# Lecture Notes: Dressing an Exposed Strand with a Minibinder

The binder in these notes covers a patch of the target built mostly from strands. On one side lie target residues A7 to E11, which alternate greasy and acidic side chains; beside them run R32 to V38, then L45 and L47, with P62 at the rim. Such a surface offers two things: nonpolar side chains to cover, and strand backbone free to hydrogen-bond with a strand from the binder.

The target is an S9 family peptidase from Bacteria, perhaps only one domain of it. S9 peptidases are serine enzymes that cleave peptides.

Target sequence: MRSGDEAIILEIDEIPNQIPVDRDTQFGASERFSEGSVAPNNSWLALVTSGAAHSAGWLVKPHTQQLQPATFQYGGNITIGPWSEDSQYVVFVEKGPAGDRTLTVVDRKQLGETVEESAMPVRTPNHEAQPPTEQIYEAVGWRNGRLLFQVNGDRWFFDPDTEEVQQKS

The starting binder has 79 residues. Its first strand lies along target residues I8 to I12, and its fifth strand pairs with target residues S34 to V38.

Starting binder sequence: MRLVLYPYFPPDAGGKPRRAIWIIEAPPGEHPGARPRADPLAPDRVRVSAVDADDRVLASVTLSAPAERVLEQVRRRNR

The predicted pose of the binder on its target:
Amino acid sequence: MRSGDEAIILEIDEIPNQIPVDRDTQFGASERFSEGSVAPNNSWLALVTSGAAHSAGWLVKPHTQQLQPATFQYGGNITIGPWSEDSQYVVFVEKGPAGDRTLTVVDRKQLGETVEESAMPVRTPNHEAQPPTEQIYEAVGWRNGRLLFQVNGDRWFFDPDTEEVQQKS
Amino acid sequence: MRLVLYPYFPPDAGGKPRRAIWIIEAPPGEHPGARPRADPLAPDRVRVSAVDADDRVLASVTLSAPAERVLEQVRRRNR
């Protein structure tokens, strides 16, 4: 990764060869860039890379070129949802192999060295009791610092400061 | 493949930090005649690609970014 007055360049072989999911689990190399989203104030890039059997989400600080692990999806893919208006939070959308779709919020100010340390999974209280066909989360957008999302037709807010969800009537 | 960040664009009102625009392109020398291309999908979404001399897509990435600015950067990169 390079910096200069004209451009900063990120090459695919500069993405960590082992994706740090948690302290005990790492997965193989990324092979391609698949999606990117620049924060509204252009301070950061959310990035998705893909390998043979997985996708990983990252946050990239352009002027330091540091890549921080944000989310991970085995057997499926990841797309990038909306940034909060203040560019502090971003949503990743994980599409699983069983057709499930889940959300992860990441706070760029509280990134860790692993996905587990960085990720704030967005889950309703009954998530584990639902089959994958009913685990279809959709990010609607950010409202007053909270993420408005839907699952099974029900609307919810996620508060990234408390990591709590609240159903919207 | 390389993802290229351009750390400067016209400043926002009030002297805000530089904006970043990302494109994708082939590393120098690996694909003779390769060039970047941008295909707008929406005002805030753009597909950027590296294409070879025969316009075959070598790699692509979808960006949630201002399409006009990405197109301008690609045009500048291609001269």
């Amino acid at each position: 990764m390079r910096s200069g007055d004209e451009a900063i360049i990120l090459e695919i072989d500069e993405i960590p060869n082992q994706i740090p999911v948690d302290r005990d689990t790492q997965f193989g190399a990324s092979e391609r860039f698949s999606e990117g989203s620049v924060a509204p104030n252009n301070s950061w890039l959310a990035l998705v890379t893909s390998g043979a059997a997985h996708s990983a989400g990252w946050l990239v600080k352009p002027h330091t070129q540091q890549l921080q692990p944000a989310t991970f999806q085995y057997g499926g893919n990841i797309t990038i949802g909306p940034w909060s208006e203040d560019s502090q939070y971003v949503v990743f959308v994980e599409k699983g192999p069983a057709g499930d779709r889940t959300l992860t919020v990441v706070d760029r100010k509280q990134l860790g060295e692993t996905v587990e340390e960085s990720a704030m999974p967005v889950r309703t209280p009954n998530h584990e009791a639902q089959p994958p066909t009913e685990q279809i989360y959709e990010a609607v957008g950010w409202r007053n610092g909270r993420l408005l999302f839907q699952v099974n037709g029900d609307r919810w807010f996620f508060d990234p400061d408390t990591e709590e969800v609240q159903q919207k009537s | 493949m390389r993802l290229v960040l351009y750390p400067y664009f016209p400043p926002d009102a009030g002297g805000k930090p530089r904006r970043a625009i990302w494109i994708i392109e082939a590393p120098p020398g690996e694909h003779p005649g390769a060039r970047p291309r941008a295909d707008p999908l929406a005002p805030d979404r753009v597909r950027v690609s590296a294409v070879d001399a025969d316009d075959r897509v070598l790699a692509s990435v979808t960006l949630s970014a201002p399409a006009e600015r990405v197109l301008e950067q690609v045009r500048r990169r291609n001269r």

Structures and binding effects alike are computed here, never measured, so whether any of these designs really binds is unknown. Each candidate is compared with the baseline, the best design so far.

## 1. R2I, R19Y and W22F

Three swaps enter together. In the baseline, binder R2 on strand 1 lies over target I9 and E11 and forms a salt bridge with E11. Loop residue R19 only grazes target N42, while W22 on strand 2 covers target L45 and P62.

Under R2I, R19Y and W22F, the predicted affinity of this binder moves downward, and the baseline stays. The model cannot place this candidate reliably, so no new contacts can be read. One possible factor is charge: isoleucine cannot pair with E11 as arginine does. The three swaps are not separated.

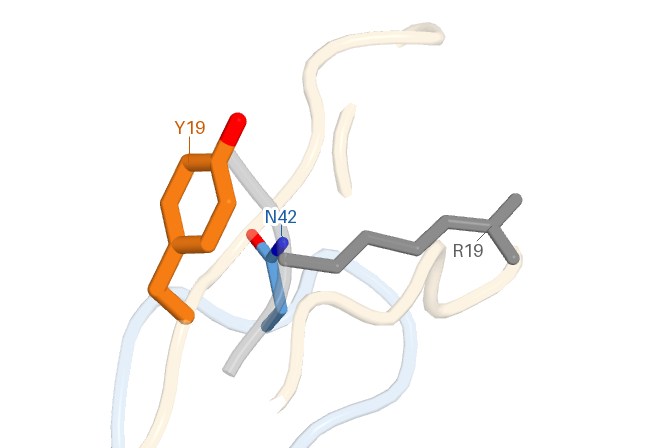
Close-up of R19Y near target N42, with the variant laid onto the earlier design's pose; the old side chain is gray, the new one orange and the target blue. In every panel, a dashed line is a polar contact in that particular model; a bond that most other predictions lack is treated as absent in the text.

## 2. R2Y, A20E and V61G

Binder R2 again starts from its salt bridge with target E11. A20, in a loop, makes slight contact with target V38 and N42. V61, on strand 5, covers target F33, S34 and E35.

With R2Y, A20E and V61G, binding is predicted to come out weaker than for the baseline, which is kept. The docked position is again too uncertain to list contacts. Glycine has no side chain with which to replace valine's cover, and tyrosine carries no positive charge; either loss may contribute.

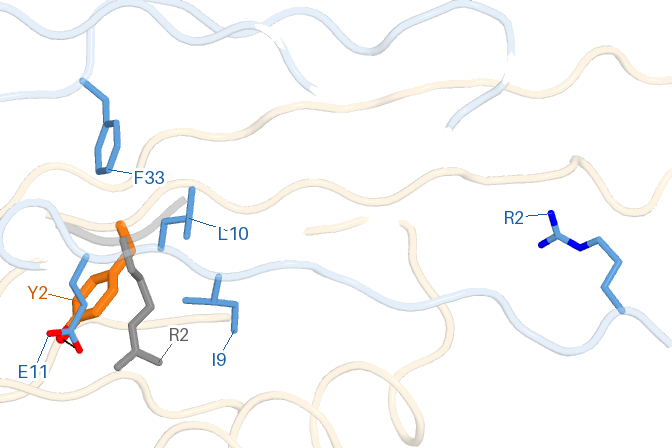
Close-up of R2Y, with target residues R2, I9, L10, E11 and F33 drawn.

## 3. S64P

This single swap sits on strand 5. Binder S64 forms backbone hydrogen bonds with target G36 and V38, and its side chain rests on S37.

With S64P, the modelled association of this binder with the target seems to improve, so P64 joins the baseline. The binder shifts, and P64 now covers target V38 and P40. The S64 backbone bonds are gone, but S60 gains its own with target S34 and G36. A59 picks up S34, while V61 lets go of F33, S34 and E35. The likely gain is nonpolar contact at P64, together with the backbone pairing at S60.

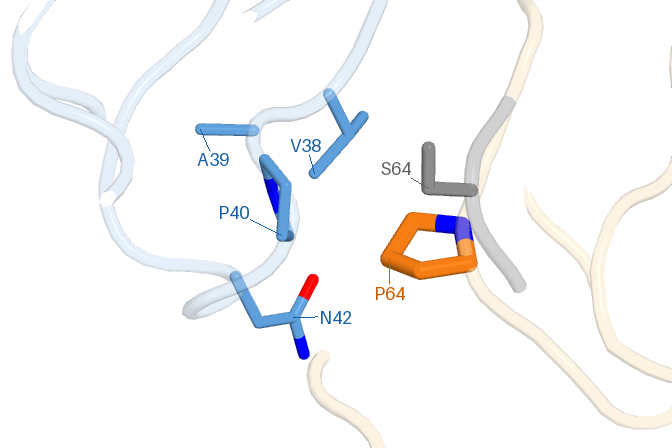
Close-up of S64P, with the old binder laid onto the new pose and target residues V38, A39, P40 and N42 drawn.

## 4. R2Y, L5F and R19M

R2Y returns with two partners. Binder R2 still pairs with target E11. L5, on strand 1, bonds through its backbone to target I8 and covers that residue's side chain. R19 has no lasting contact.

The R2Y, L5F and R19M mutant should, by prediction, bind the target far less avidly than the baseline, which remains. No trustworthy placement emerges. Losing the arginine's charge beside E11 and putting a larger side chain at position 5 are both plausible costs, but the candidate does not divide the blame.

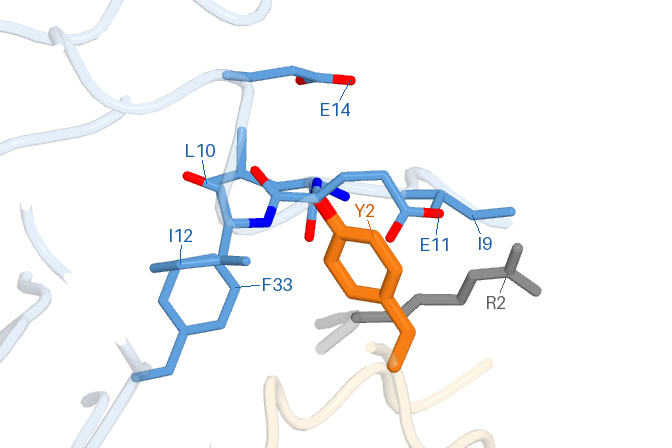
Close-up of R2Y, with the variant laid onto the earlier design's pose and target residues I9, L10, E11, I12, E14 and F33 drawn.

## 5. P7Q

Binder P7 lies in the loop after strand 1, lightly touching target S3, D5 and E6.

Against the target, the P7Q variant performed worse than the baseline in the prediction, so P7 stays. The binder moves, and Q7 reaches target N42, a polar partner for a polar side chain. Meanwhile, binder L3 loses its backbone hydrogen bond with target L10. That loss may outweigh the new contact.

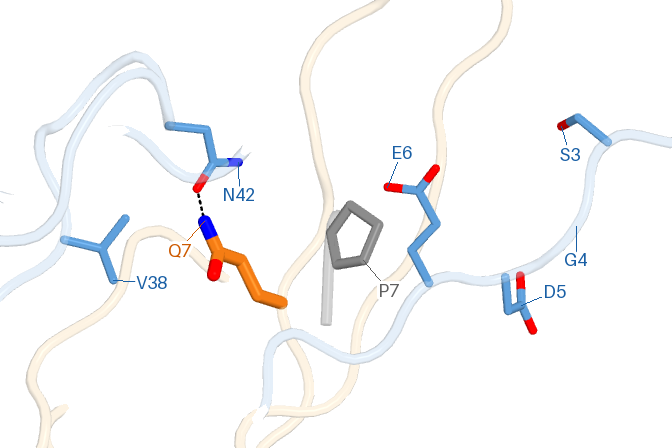
Close-up of P7Q, with target residues S3, G4, D5, E6, V38 and N42 drawn.

## 6. K16R, L58I and A59I

Binder K16 is in a loop without steady target contact. On strand 5, L58 brushes target F33 and A59 rests on S34.

Under K16R, L58I and A59I, the predicted affinity of this binder hardly moves, and the baseline is unchanged. The larger I59 covers target F33 as well as S34, and T62 gains contact with S37, but S60 loses its backbone bond with S34. These gains and losses may roughly cancel.

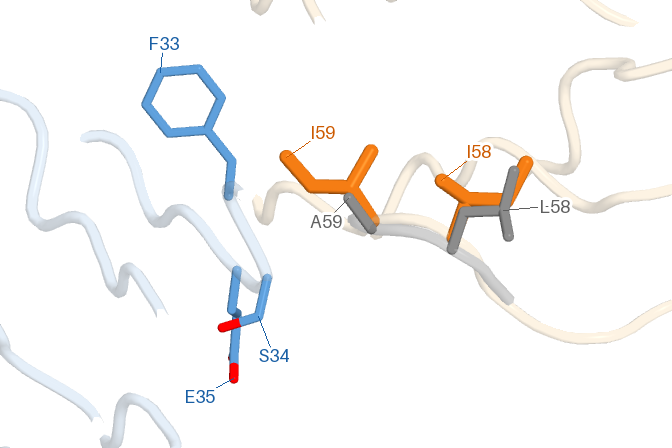
Close-up of A59I and L58I, with target residues F33, S34 and E35 drawn.

## 7. P11A, P64S and P66D

Binder P64 covers target V38 and P40; this swap returns it to serine. P11 and P66, both in loops, have no steady contact.

With P11A, P64S and P66D, binding is predicted to come out far weaker than for the baseline, which stands. The pose is unreliable. Serine is smaller and more polar than proline, so lost nonpolar cover at position 64 may matter, though the other two swaps could share the effect.

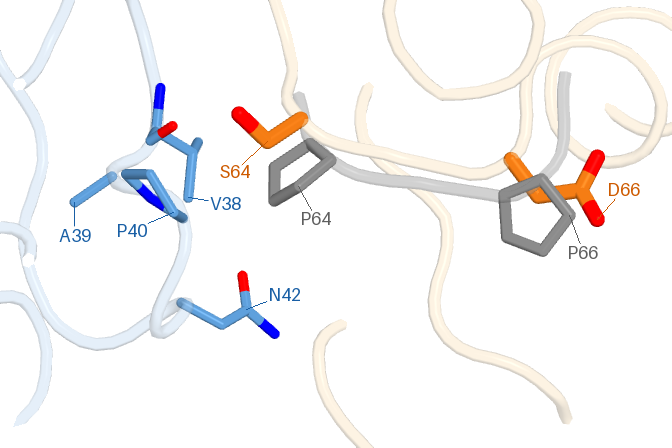
Close-up of P64S and P66D, with the variant laid onto the earlier design's pose and target residues V38, A39, P40 and N42 drawn.

## 8. R19F, W22Y and R69E

In the current baseline, none of binder R19, W22 or R69 holds a steady target contact. They sit in a loop, on strand 2 and on the helix, respectively.

With R19F, W22Y and R69E, the modelled association of this binder with the target seems to improve greatly, and all three swaps are carried forward. Y22 now covers target V38, L45 and P62; F19 and E69 still touch nothing steadily. On strand 1, L3 gains a backbone bond and side-chain contact with I9, R2 moves from I9 to I8, and L5 gives up its bond with I8. The new aromatic cover at position 22 is a reasonable contributor, not a proven sole cause.

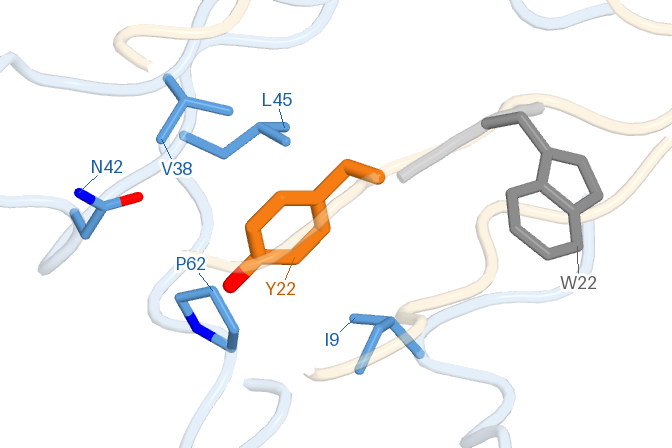
Close-up of W22Y, with the old binder laid onto the new pose and target residues I9, V38, N42, L45 and P62 drawn.

## 9. L3F, L58Y and L63V

Binder L3 forms backbone bonds with target I9 and L10 and covers I9 and L45. L58 skims R32, F33 and S34, while L63 rests on V38.

The L3F, L58Y and L63V mutant should, by prediction, bind the target far less avidly than the baseline, which holds. F3 keeps the L10 bond but loses the one with I9, covering F33, L45 and L47 instead. L5 loses its backbone bond with A7 and its contact with I9, and V63 barely reaches V38. M1, R2 and V4 gain some contacts. The bulkier F3 may disturb strand pairing, but the swaps are not isolated.

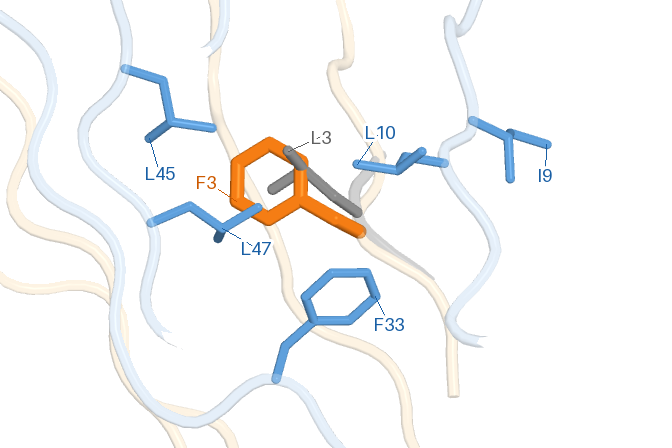
Close-up of L3F, with target residues I9, L10, F33, L45 and L47 drawn.

## 10. L5M

Binder L5 bonds through its backbone to target A7 and covers I9.

Against the target, the L5M variant performed far worse than the baseline in the prediction, so L5 stays. The binder shifts, leaving M5 against target P62. Its earlier contacts vanish, as do L3's backbone bond and side-chain contact with I9. Methionine is also nonpolar, so greasiness alone does not explain the drop; lost strand pairing is the likelier reason.

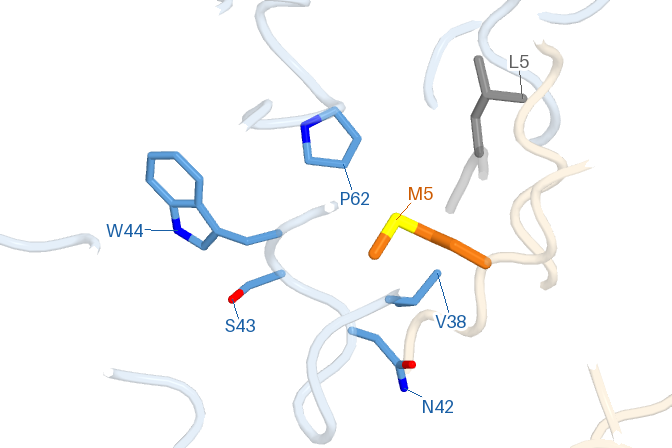
Close-up of L5M, with the old binder laid onto the new pose and target residues V38, N42, S43, W44 and P62 drawn.

## 11. P36Y

Binder P36 sits on strand 3, without steady target contact.

Under P36Y, the predicted affinity of this binder stays about where it was, and P36 is retained for now. Y36 touches nothing steadily either. L63 loses its contact with target V38, with little apparent consequence. A position away from the interface would be expected to matter little.

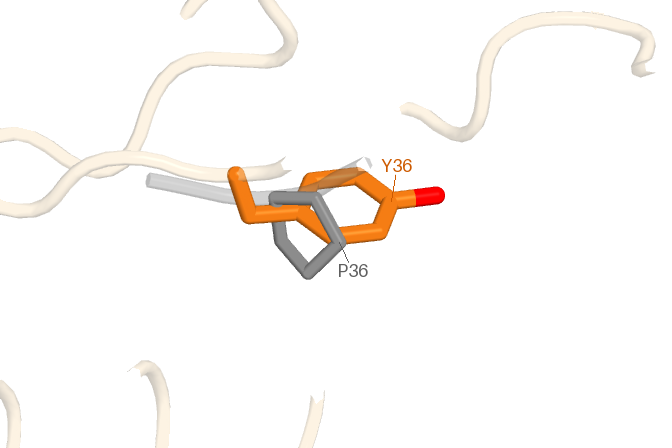
Close-up of P36Y, where no target residue is close enough to be drawn.

## 12. P7F, F9L and I24V

Binder P7 rests on target D5, and F9 on target R2 and S3, both from the same loop. I24, on strand 2, covers target F33 and E35.

With P7F, F9L and I24V, binding is predicted to come out far weaker than for the baseline, which is kept. The binder adopts a different pose: F7 and L9 have no steady contact, and V24 only grazes G4. Three contacts disappear together, a plausible cost that cannot be assigned to one swap.

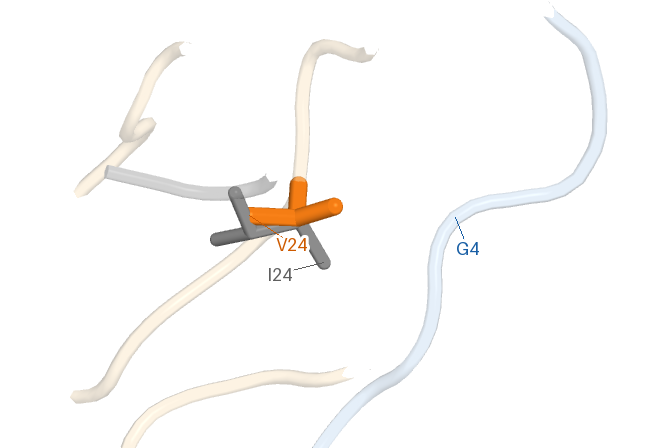
Close-up of I24V, with the old binder laid onto the new pose and target residue G4 drawn.

## 13. Y6F, P11A and P36Y

Binder Y6, in the loop after strand 1, hydrogen-bonds to target E6 and rests against it. P11 and P36 have no steady contact.

With Y6F, P11A and P36Y, the modelled association of this binder with the target seems to improve, and all three swaps enter the baseline. F6 no longer touches the target steadily, but P7 now meets E6, Y22 adds I9, and helix residue R77 forms a salt bridge with E6. That pairing of opposite charges may make up for the lost tyrosine bond. Since P36Y alone did little, Y6F, P11A or the combination probably matters more.

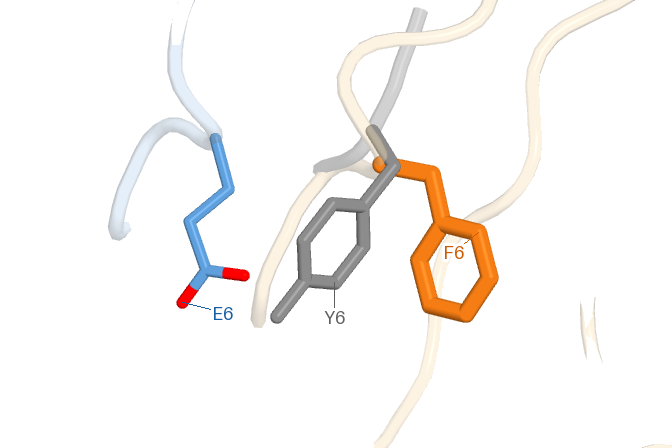
Close-up of Y6F, with target residue E6 drawn.

## 14. L3F, F9Y and S60H

Binder L3 again bonds to target I9 and L10 and covers I9 and L45. F9 slightly touches M1. S60 forms backbone bonds with S34 and G36.

The L3F, F9Y and S60H mutant should, by prediction, bind the target far less avidly than the baseline, which stays. No dependable pose is available. Larger side chains at positions 3 and 60 may disturb the paired strands, but the contacts cannot confirm this.

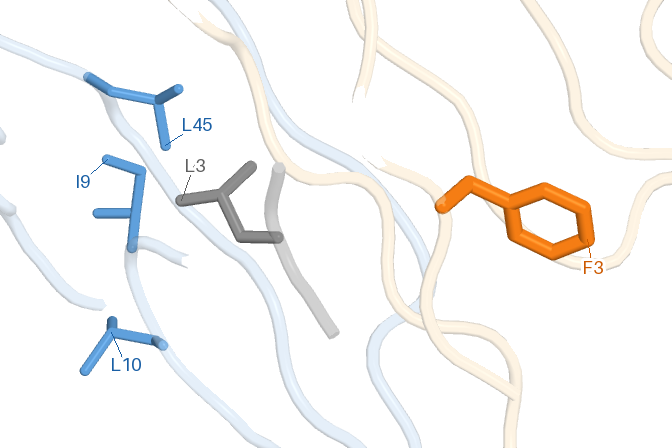
Close-up of L3F, with the variant laid onto the earlier design's pose and target residues I9, L10 and L45 drawn.

## 15. L3M, P7D and T62R

Binder L3 has the same contacts as before. P7 rests on target D5 and E6, and T62 forms backbone bonds with G36 and V38.

Against the target, the L3M, P7D and T62R variant performed worse than the baseline in the prediction, so none is adopted. M3 keeps every contact of L3. R62 keeps the backbone bonds and adds a salt bridge with E35, contact with S37, and side-chain hydrogen bonds to the backbone of I80 and G81. Y8 also gains M1. D7, however, only grazes R2, S3 and G4; a negative charge near acidic D5 and E6 is a plausible penalty.

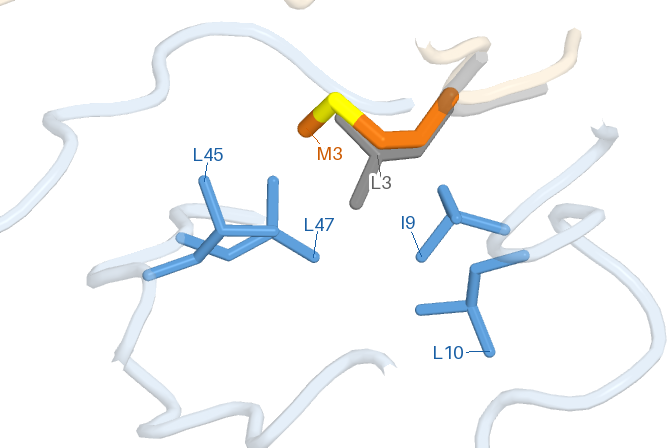
Close-up of L3M, with target residues I9, L10, L45 and L47 drawn.

## The Best Design and What This Target Wants

The best design is the candidate from section 13, carrying S64P, R19F, W22Y, R69E, Y6F, P11A and P36Y. It is predicted to bind far better than the start.

Final binder sequence: MRLVLFPYFPADAGGKPRFAIYIIEAPPGEHPGARYRADPLAPDRVRVSAVDADDRVLASVTLPAPAEEVLEQVRRRNR

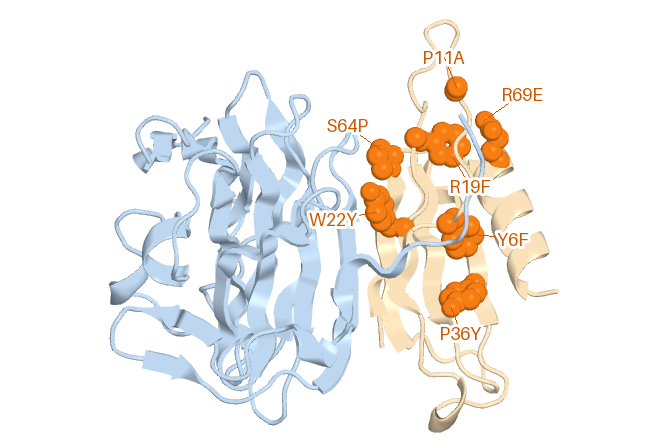
The whole final complex, with the target pale blue, the binder pale orange and the side chains that differ from the start shown as orange spheres.

The predictions favor a binder that pairs its strands with both target edges. On strand 1, keep leucine at positions 3 and 5, over target I9 and its neighbors. L5M alone is costly, while the evidence against L3F and L3M comes from mixed candidates. Arginine at position 2 suits the acidic E11, though its replacements were never tested alone.

On strand 5, S60 and T62 supply backbone bonds to target residues S34 to V38. Proline at position 64 adds nonpolar cover over V38 and P40, and has the support of a single-swap test. At position 22, tyrosine covers I9, V38, L45 and P62 in the best design; phenylalanine appeared only in a weaker mixed candidate, so the comparison is not clean.

Near target D5 and E6, proline at position 7 looks safest: glutamine alone is worse, and phenylalanine and aspartate appear only in losing combinations. A positive charge such as R77 suits E6. Avoid trading strand pairing for one extra contact, and do not assume that a new salt bridge, like R62's, will rescue a candidate.